Editing an antibody Fv against a retrotransposon gag domain-containing protein

The target was a retrotransposon gag domain-containing protein from Rossellomorea marisflavi, possibly a single domain of it. The site comprised several helical segments and two connecting loops.

Target sequence: MRTIKGAALIGEFNILLREMRQKLNEANIDEYVRKFERLYKRLGKFNRKNKDARFKAGFVKAEEGTGRVIDFLKGPGDPAVYKEALEMLKKAVELMPGDKT

Starting Fv: VH: EVQLQESGPSLVKPSQTLSLTCSVTGDSIEYLIWSWIRKFPGNKLEYMGYIYNEENIGYHPSLKSRISITRDTSKNQYYLQLNSVTTEDTATYYCASSFFGVWGAGTTVTVSS VL: DIVLTQSPATLSVTPGDSVSLSCRASQSISNKLHWYQQKSHESPRLLIKYASQSLSGIPSRFSGSGSGTDFTLSINSVETEDFGMYFCQQAYTMPLTFGGGTKLEIK

Computed backbone of the complex, before any changes:
């Protein structure tokens, strides 16, 4: 139910990150900012309503990681920010009970 | 902090291939966009292309037939190859990180007989 | 390709003056214009992103404005270290293109 919706949001993140790796260039950065901002809002809305403690850590980390991808895309392109975002998202997946990481 | 440094020949003969290396320190090149830009005599800048990864490489259309950008993540280096050079390719060549936030010092290449 | 025309080609000023550098695009590029400084014998330095976004480590005397086709880099109270070349660059569409530059020099 709510955990299925949260898992779907993490799935959307993974699809978007793969798309970004395949298509991002210096001329379409704002397109990806908008896509990640929409996902970030949906994760935030989900996390404010989520009562399931089993998955809370994973979904909160996914929201944080998405926010850091946005920080990278809007900022000067600092590699450290991007690496931090990827680590947060990797940890989000690891924190999901029953998920293959 | 990320630092970039270009290396390669300073003189290349017409019709030969120009090959340059960008060595990156301070972070891994695996996760970011890495670009080549050149500055001609007279201060004209030209974006040449980028590599994000082996599935995402882009070239300036005017160079597409003779340019190649590759990388070696194990050496933390990426490369420019420009075939069939002419005197019009005489320039200072720069490597640059994502969003051109960090640039190498540049290397001047002269194409001359 | 999108052509960026910078004016003036050279701007001669006395330290302490405030100046404006112009960049015009051949078509609308929204806010997708960046400004760079290049001093003699140095590599370019990013000053301003997306027409007006300030960056960490860049003096506050540098500011940018504009959208569409007309963009301005302003330097409030020019300092001696500011002399050099200034380039605009569009990131609206590939291929990325640069303006021809404005040389800021001491009067």
């Amino acid at each position: 139910m709510r955990t299925i919706k949260g898992a779907a949001l993490i799935g959307e993140f993974n699809i978007l990150l793969r798309e970004m790796r395949q298509k991002l260039n210096e001329a379409n950065i704002d397109e990806y900012v908008r896509k990640f901002e929409r996902l970030y809002k949906r994760l935030g809305k989900f996390n404010r309503k989520n009562k399931d403690a089993r998955f809370k850590a994973g979904f909160v980390k996914a929201e944080e990681g998405t926010g850091r991808v946005i920080d990278f895309l809007k900022g000067p392109g600092d590699p450290a920010v991007y690496k931090e975002a990827l680590e947060m998202l990797k940890k989000a997946v690891e924190l999901m009970p029953g998920d293959k990481t | 902090e990320v630092q970039l440094q270009e290396s390669g020949p300073s003189l290349v003969k017409p019709s030969q291939t120009l090959s340059l290396t960008c060595s990156v320190t301070g972070d891994s090149i695996e996760y970011l966009i890495w670009s080549w830009i050149r500055k001609f005599p007279g201060n004209k800048l030209e974006y040449m292309g980028y590599i994000y990864n082996e599935e995402n490489i882009g070239y300036h259309p005017s160079l597409k037939s003779r340019i190649s950008i590759t990388r070696d993540t194990s050496k933390n280096q990426y490369y420019l190859q420009l075939n069939s050079v002419t005197t019009e390719d005489t320039a200072t060549y720069y490597c640059a990180s994502s969003f051109f936030g960090v640039w190498g010092a540049g290397t001047t290449v002269t194409v001359s007989s | 390709d999108i052509v960026l025309t910078q004016s003036p080609a050279t701007l001669s000023v006395t330290p302490g003056d405030s100046v404006s550098l112009s960049c015009r695009a051949s078509q609308s590029i929204s806010n997708k214009l960046h400004w760079y400084q290049q001093k003699s014998h140095e590599s370019p330095r990013l000053l301003i992103k997306y027409a007006s976004q300030s960056l960490s480590g860049i003096p506050s005397r540098f500011s940018g404005s504009g959208s569409g086709t007309d963009f301005t880099l302003s330097i409030n109270s020019v300092e001696t270290e500011d002399f050099g070349m200034y380039f605009c660059q569009q990131a609206y569409t590939m291929p990325l293109t640069f303006g021809g530059g404005t040389k800021l020099e001491i009067k």

One side of the site ran from M20 to D30, and the other from F72 to K90. Antibody residues carry H: (heavy) or L: (light) and are numbered sequentially along each chain; unprefixed residues belong to the target. All structures and binding effects were computed, not measured. Each round edited the parent sequence, the best design up to that point.

Round 1 tested H:D27->M in CDR-H1, where the aspartate lay against P79 and formed a salt bridge with K83. Predicted binding was improved, and the edit was kept. Methionine contacted both P79 and Y82, suggesting that covering these rings was worth more than the charge pair.

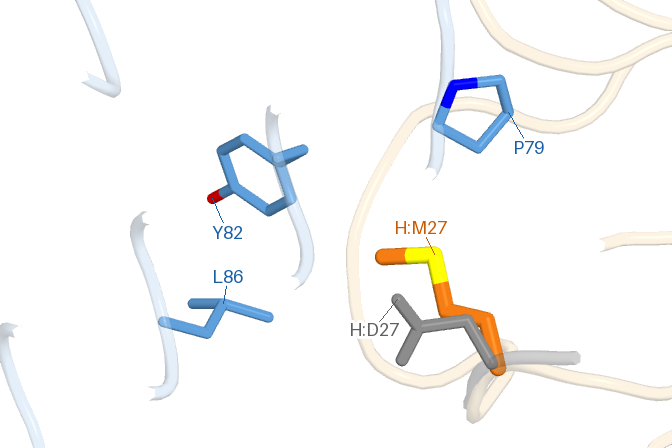
H:D27->M near P79, Y82 and L86, with the old side chain in gray (overlaid on the new pose), the new one in orange and target residues in blue. Dashes in these pictures mark polar contacts in a single prediction; the description keeps to bonds found in a majority of the models.

In round 2, H:Y31->R replaced a CDR-H1 tyrosine resting on Y82 and L86. The variant was predicted to bind more weakly. Arginine retained both contacts and added a backbone hydrogen bond to Y82, but its flexible, charged side chain probably suited this nonpolar patch less well than a ring.

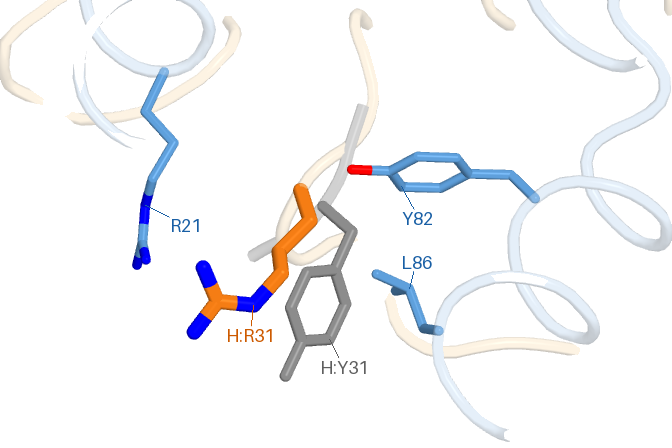
H:Y31->R with R21, Y82 and L86.

Round 3 made H:N56->D in CDR-H2. The asparagine hydrogen-bonded to the backbone of R21 and L24 and leaned on Q22. The edit was computed to be unfavorable. Aspartate only grazed Q22 and lost the hydrogen bonds, probably because a carboxylate, unlike an amide, has no hydrogen to donate to backbone carbonyls.

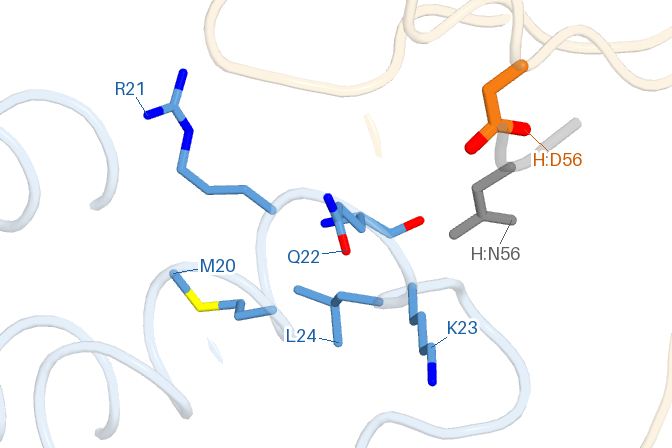
H:N56->D beside target residues M20 through L24.

Round 4 introduced H:E30->D, shortening a CDR-H1 glutamate that had no consistent target contact. The variant was predicted to bind more tightly and became the parent sequence. Aspartate formed a salt bridge and a backbone hydrogen bond with R21. With the charge unchanged, the gain likely came from better placement of the carboxylate.

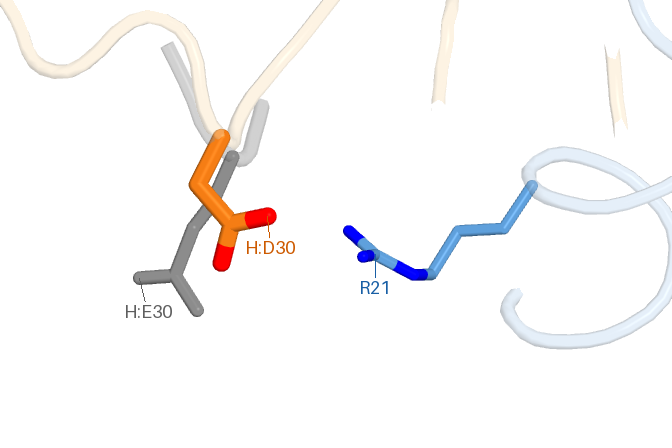
H:E30->D with R21.

In round 5, H:I33->R replaced a CDR-H1 isoleucine that sat against L24 and N25. Predicted binding was essentially unchanged, and the parent sequence was retained. Arginine hydrogen-bonded to the backbone of Q22 and L24, while H:D30 lost its bonds to R21. These gains and losses may have cancelled.

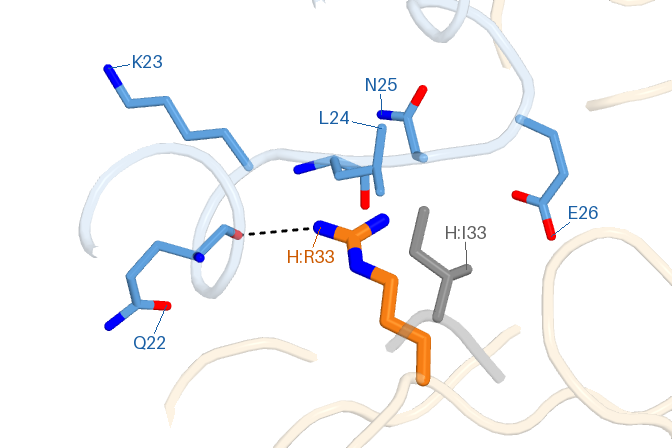
H:I33->R beside target residues Q22 through E26.

Round 6 tested L:L96->F in CDR-L3, where leucine contacted E26. Predicted binding was greatly reduced. Phenylalanine touched both E26 and A27, but H:D30 and H:N56 lost hydrogen bonds to R21, and H:Y31 left Y82. The larger ring may have unsettled the fit of the heavy-chain loops.

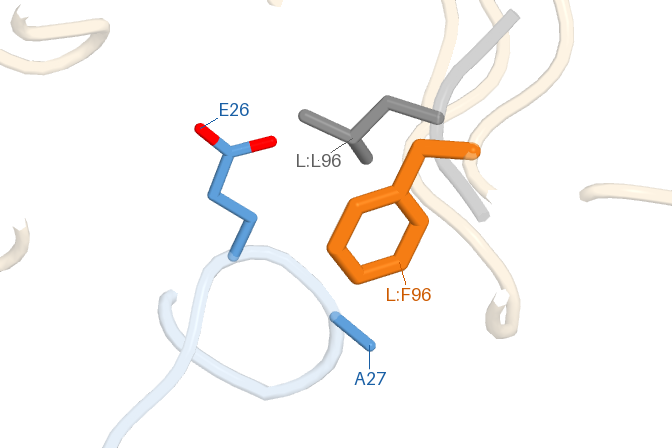
L:L96->F with E26 and A27.

Round 7 replaced the same leucine beside E26 through L:L96->E. This edit was expected to hurt binding. Glutamate placed a negative charge close to E26, and the pose shifted, pulling H:I33 off L24 and N25 and H:L32 off F72. Repulsion was the likely cause, and both variants pointed to a preference for a neutral side chain of moderate size.

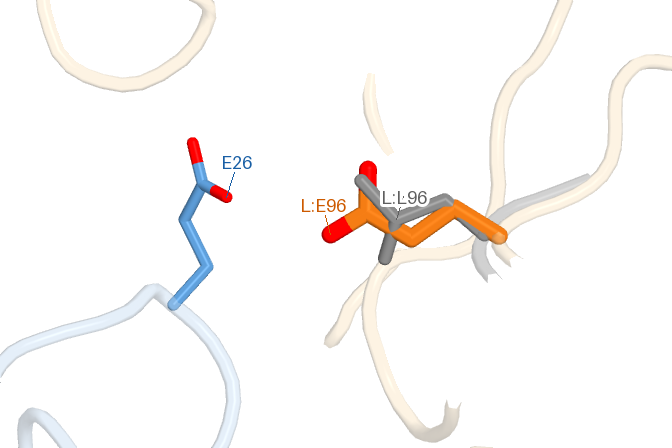
L:L96->E with E26, the old binder overlaid on the new pose.

Round 8 applied H:Y31->R to the parent sequence now containing H:D30, again removing the tyrosine from Y82 and L86. Predicted binding was reduced. Arginine still reached both residues, but its positive charge lay near R21, and H:D30 lost its bonds to that residue. Repulsion may have added to the cost of losing the ring.

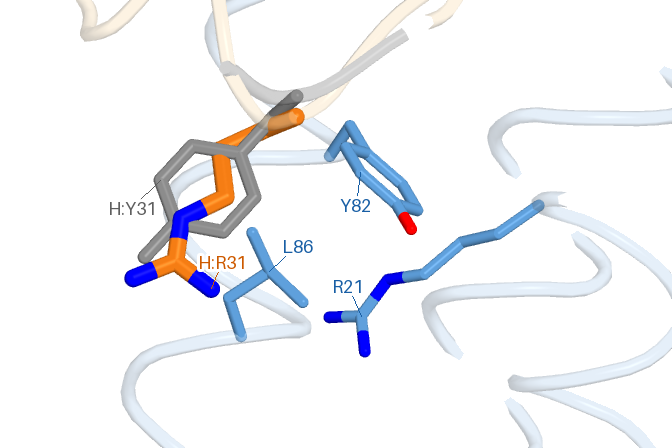
H:Y31->R in the H:D30 background, with R21, Y82 and L86.

In round 9, H:I33->V trimmed the isoleucine that contacted L24 and N25. The edit was computed to be unfavorable. Valine touched L24 and E26 but no longer N25. Since the longer arginine had been tolerated, this position may have needed more reach than valine offered.

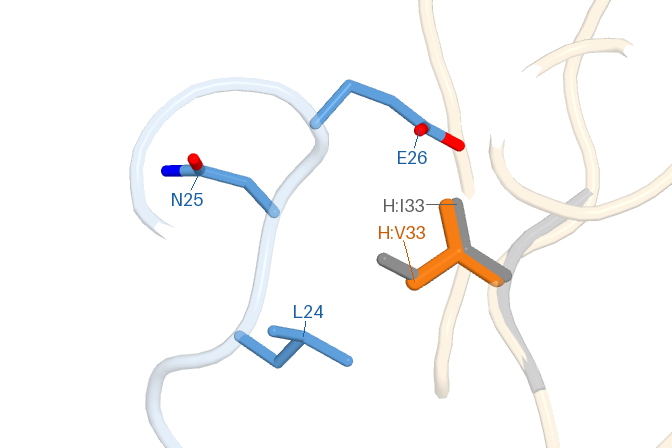
H:I33->V with L24, N25 and E26.

Round 10 made H:G101->M in CDR-H3, where glycine had only marginal contact with P76 and G77. The edit was expected to help binding and joined the parent sequence. Methionine lay along P76, G77 and D78, and H:F99 regained a contact with P76, although L:K49 lost a hydrogen bond to L73. The added side chain probably filled vacant space over the target loop.

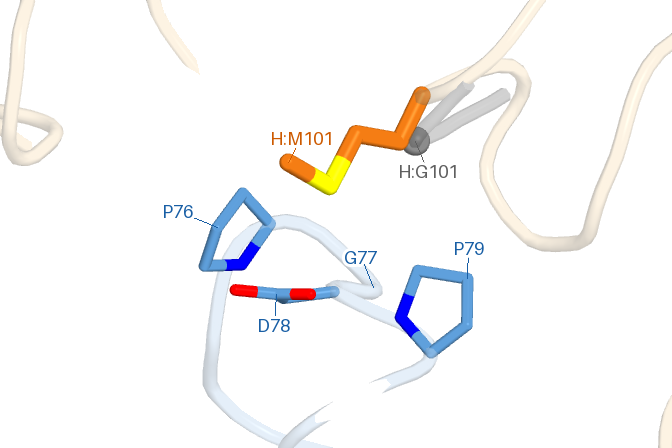
H:G101->M with P76, G77, D78 and P79.

Round 11 tested L:Q53->E in CDR-L2, where glutamine hydrogen-bonded to the backbone of K74. The variant was predicted to bind much more weakly. Glutamate scarcely reached K74, and H:M101 lost contact with D78. As at H:N56, the amide donor appeared to matter, and a nearby lysine did not compensate for its replacement by an acid.

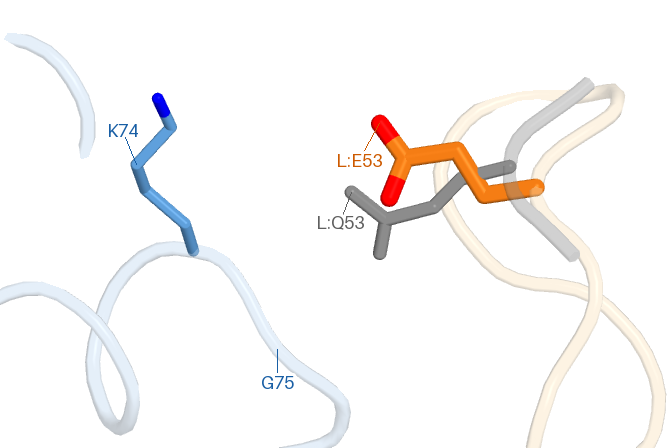
L:Q53->E with K74 and G75.

In round 12, H:Y31->I put a branched aliphatic residue in place of the tyrosine on Y82 and L86. The edit was computed to be strongly unfavorable. Isoleucine kept both contacts, while H:M27 lost Y82. Together with the arginine variants, this suggested that the patch favored a broad aromatic face and that hydrophobicity alone was insufficient.

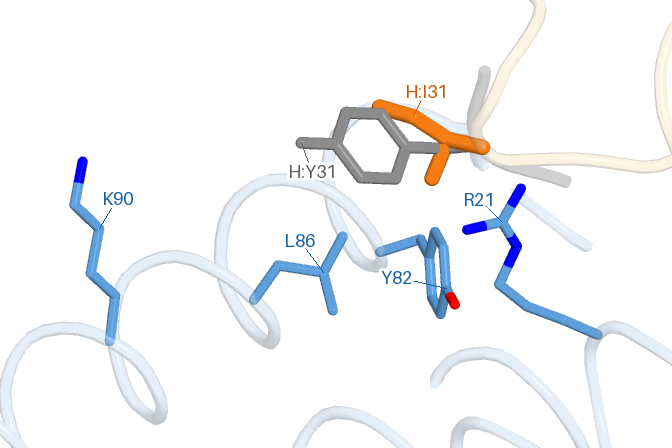
H:Y31->I with R21, Y82, L86 and K90.

Round 13 introduced L:L55->E in CDR-L2, where leucine now rested on P76. Predicted binding was reduced. Glutamate also touched P76, so the contacts alone did not explain the result. Holding a charge against a nonpolar proline ring may have carried a desolvation cost.

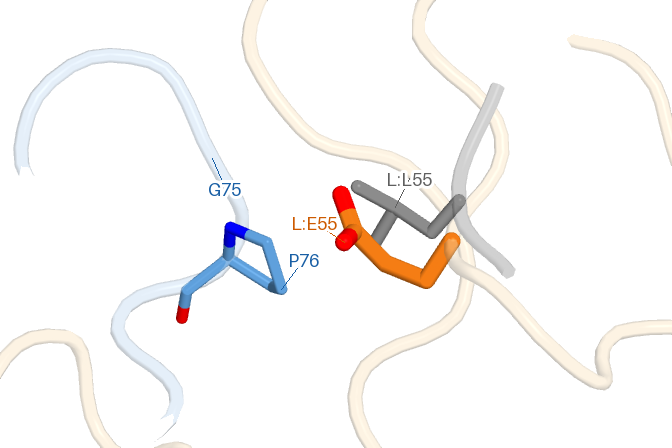
L:L55->E with G75 and P76.

Round 14 tested H:M27->D, restoring the original residue where methionine now contacted P79, Y82 and K83. The variant was predicted to bind far more weakly. Aspartate only brushed P79 and K83 and did not recover its salt bridge, while the backbone hydrogen bonds from H:G26 to K83 and from H:D30 to R21 were lost. Methionine thus appeared to help seat CDR-H1 as a whole.

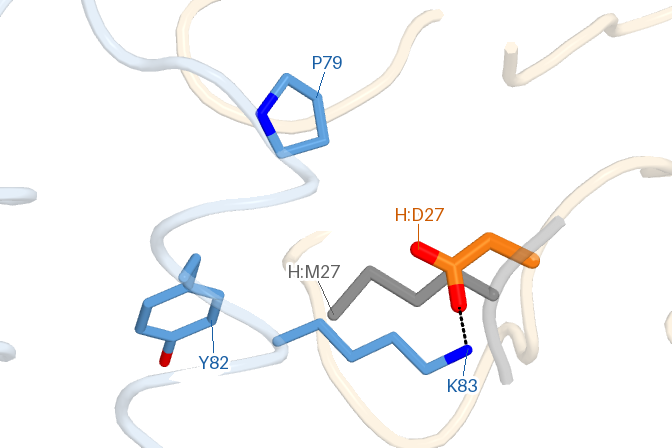
H:M27->D with P79, Y82 and K83.

In round 15, H:N53->M replaced a CDR-H2 asparagine that hydrogen-bonded to the backbone of R21. Predicted binding was sharply reduced. Methionine touched R21 without that bond, H:D30 lost its bonds to R21, and H:G26 lost its bond to K83. The asparagine probably supported a polar network that nonpolar contact could not replace.

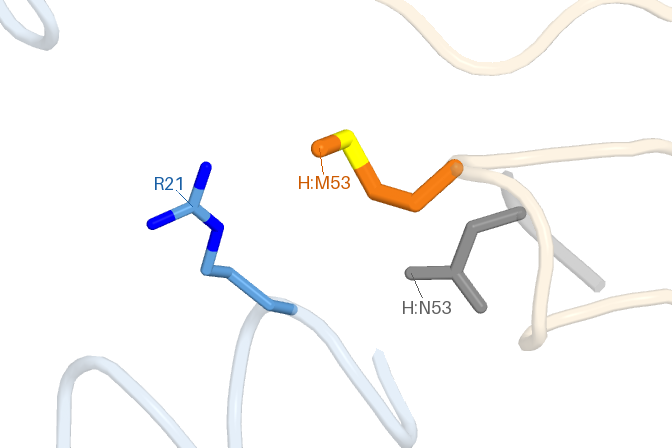
H:N53->M with R21.

The best design overall was that of round 10, carrying H:D27->M + H:E30->D + H:G101->M. It was predicted to bind much more tightly than the starting Fv, and its interface was modelled with confidence.

Final Fv: VH: EVQLQESGPSLVKPSQTLSLTCSVTGMSIDYLIWSWIRKFPGNKLEYMGYIYNEENIGYHPSLKSRISITRDTSKNQYYLQLNSVTTEDTATYYCASSFFMVWGAGTTVTVSS VL: DIVLTQSPATLSVTPGDSVSLSCRASQSISNKLHWYQQKSHESPRLLIKYASQSLSGIPSRFSGSGSGTDFTLSINSVETEDFGMYFCQQAYTMPLTFGGGTKLEIK

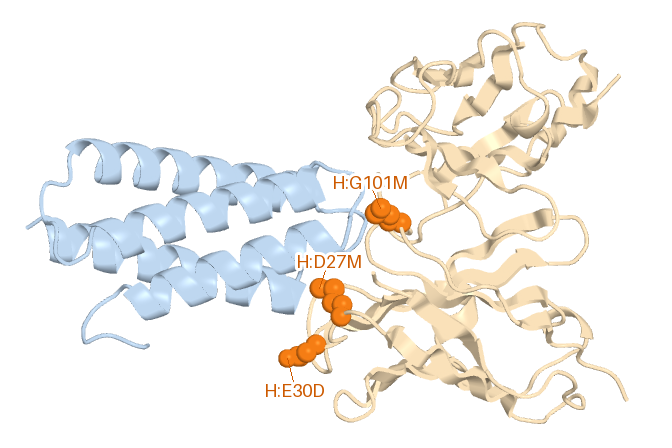
The final complex, with the target in pale blue, the binder in pale orange and the side chains that differ from the start as orange spheres.

Overall, the predictions favored nonpolar coverage of the target from P76 to L86: methionine at H:27 over P79, Y82 and K83, tyrosine at H:31 on Y82 and L86, methionine at H:101 along P76 to D78, and leucine at L:55 on P76. H:L32 and H:F99 supplied further contacts around F72 but were not varied. Around R21 and the exposed backbone, the predictions favored well-placed polar groups: aspartate at H:30 for the salt bridge, asparagine at H:53 and H:56, and glutamine at L:53 for K74. Near L24 to E26, they favored leucine at L:96 and isoleucine at H:33, where arginine was also tolerated.

The changes to avoid, according to these predictions, were swapping backbone-binding amides for acids or methionine, placing acids against P76, P79 or E26, removing the ring at H:31, enlarging L:96 and shortening H:33.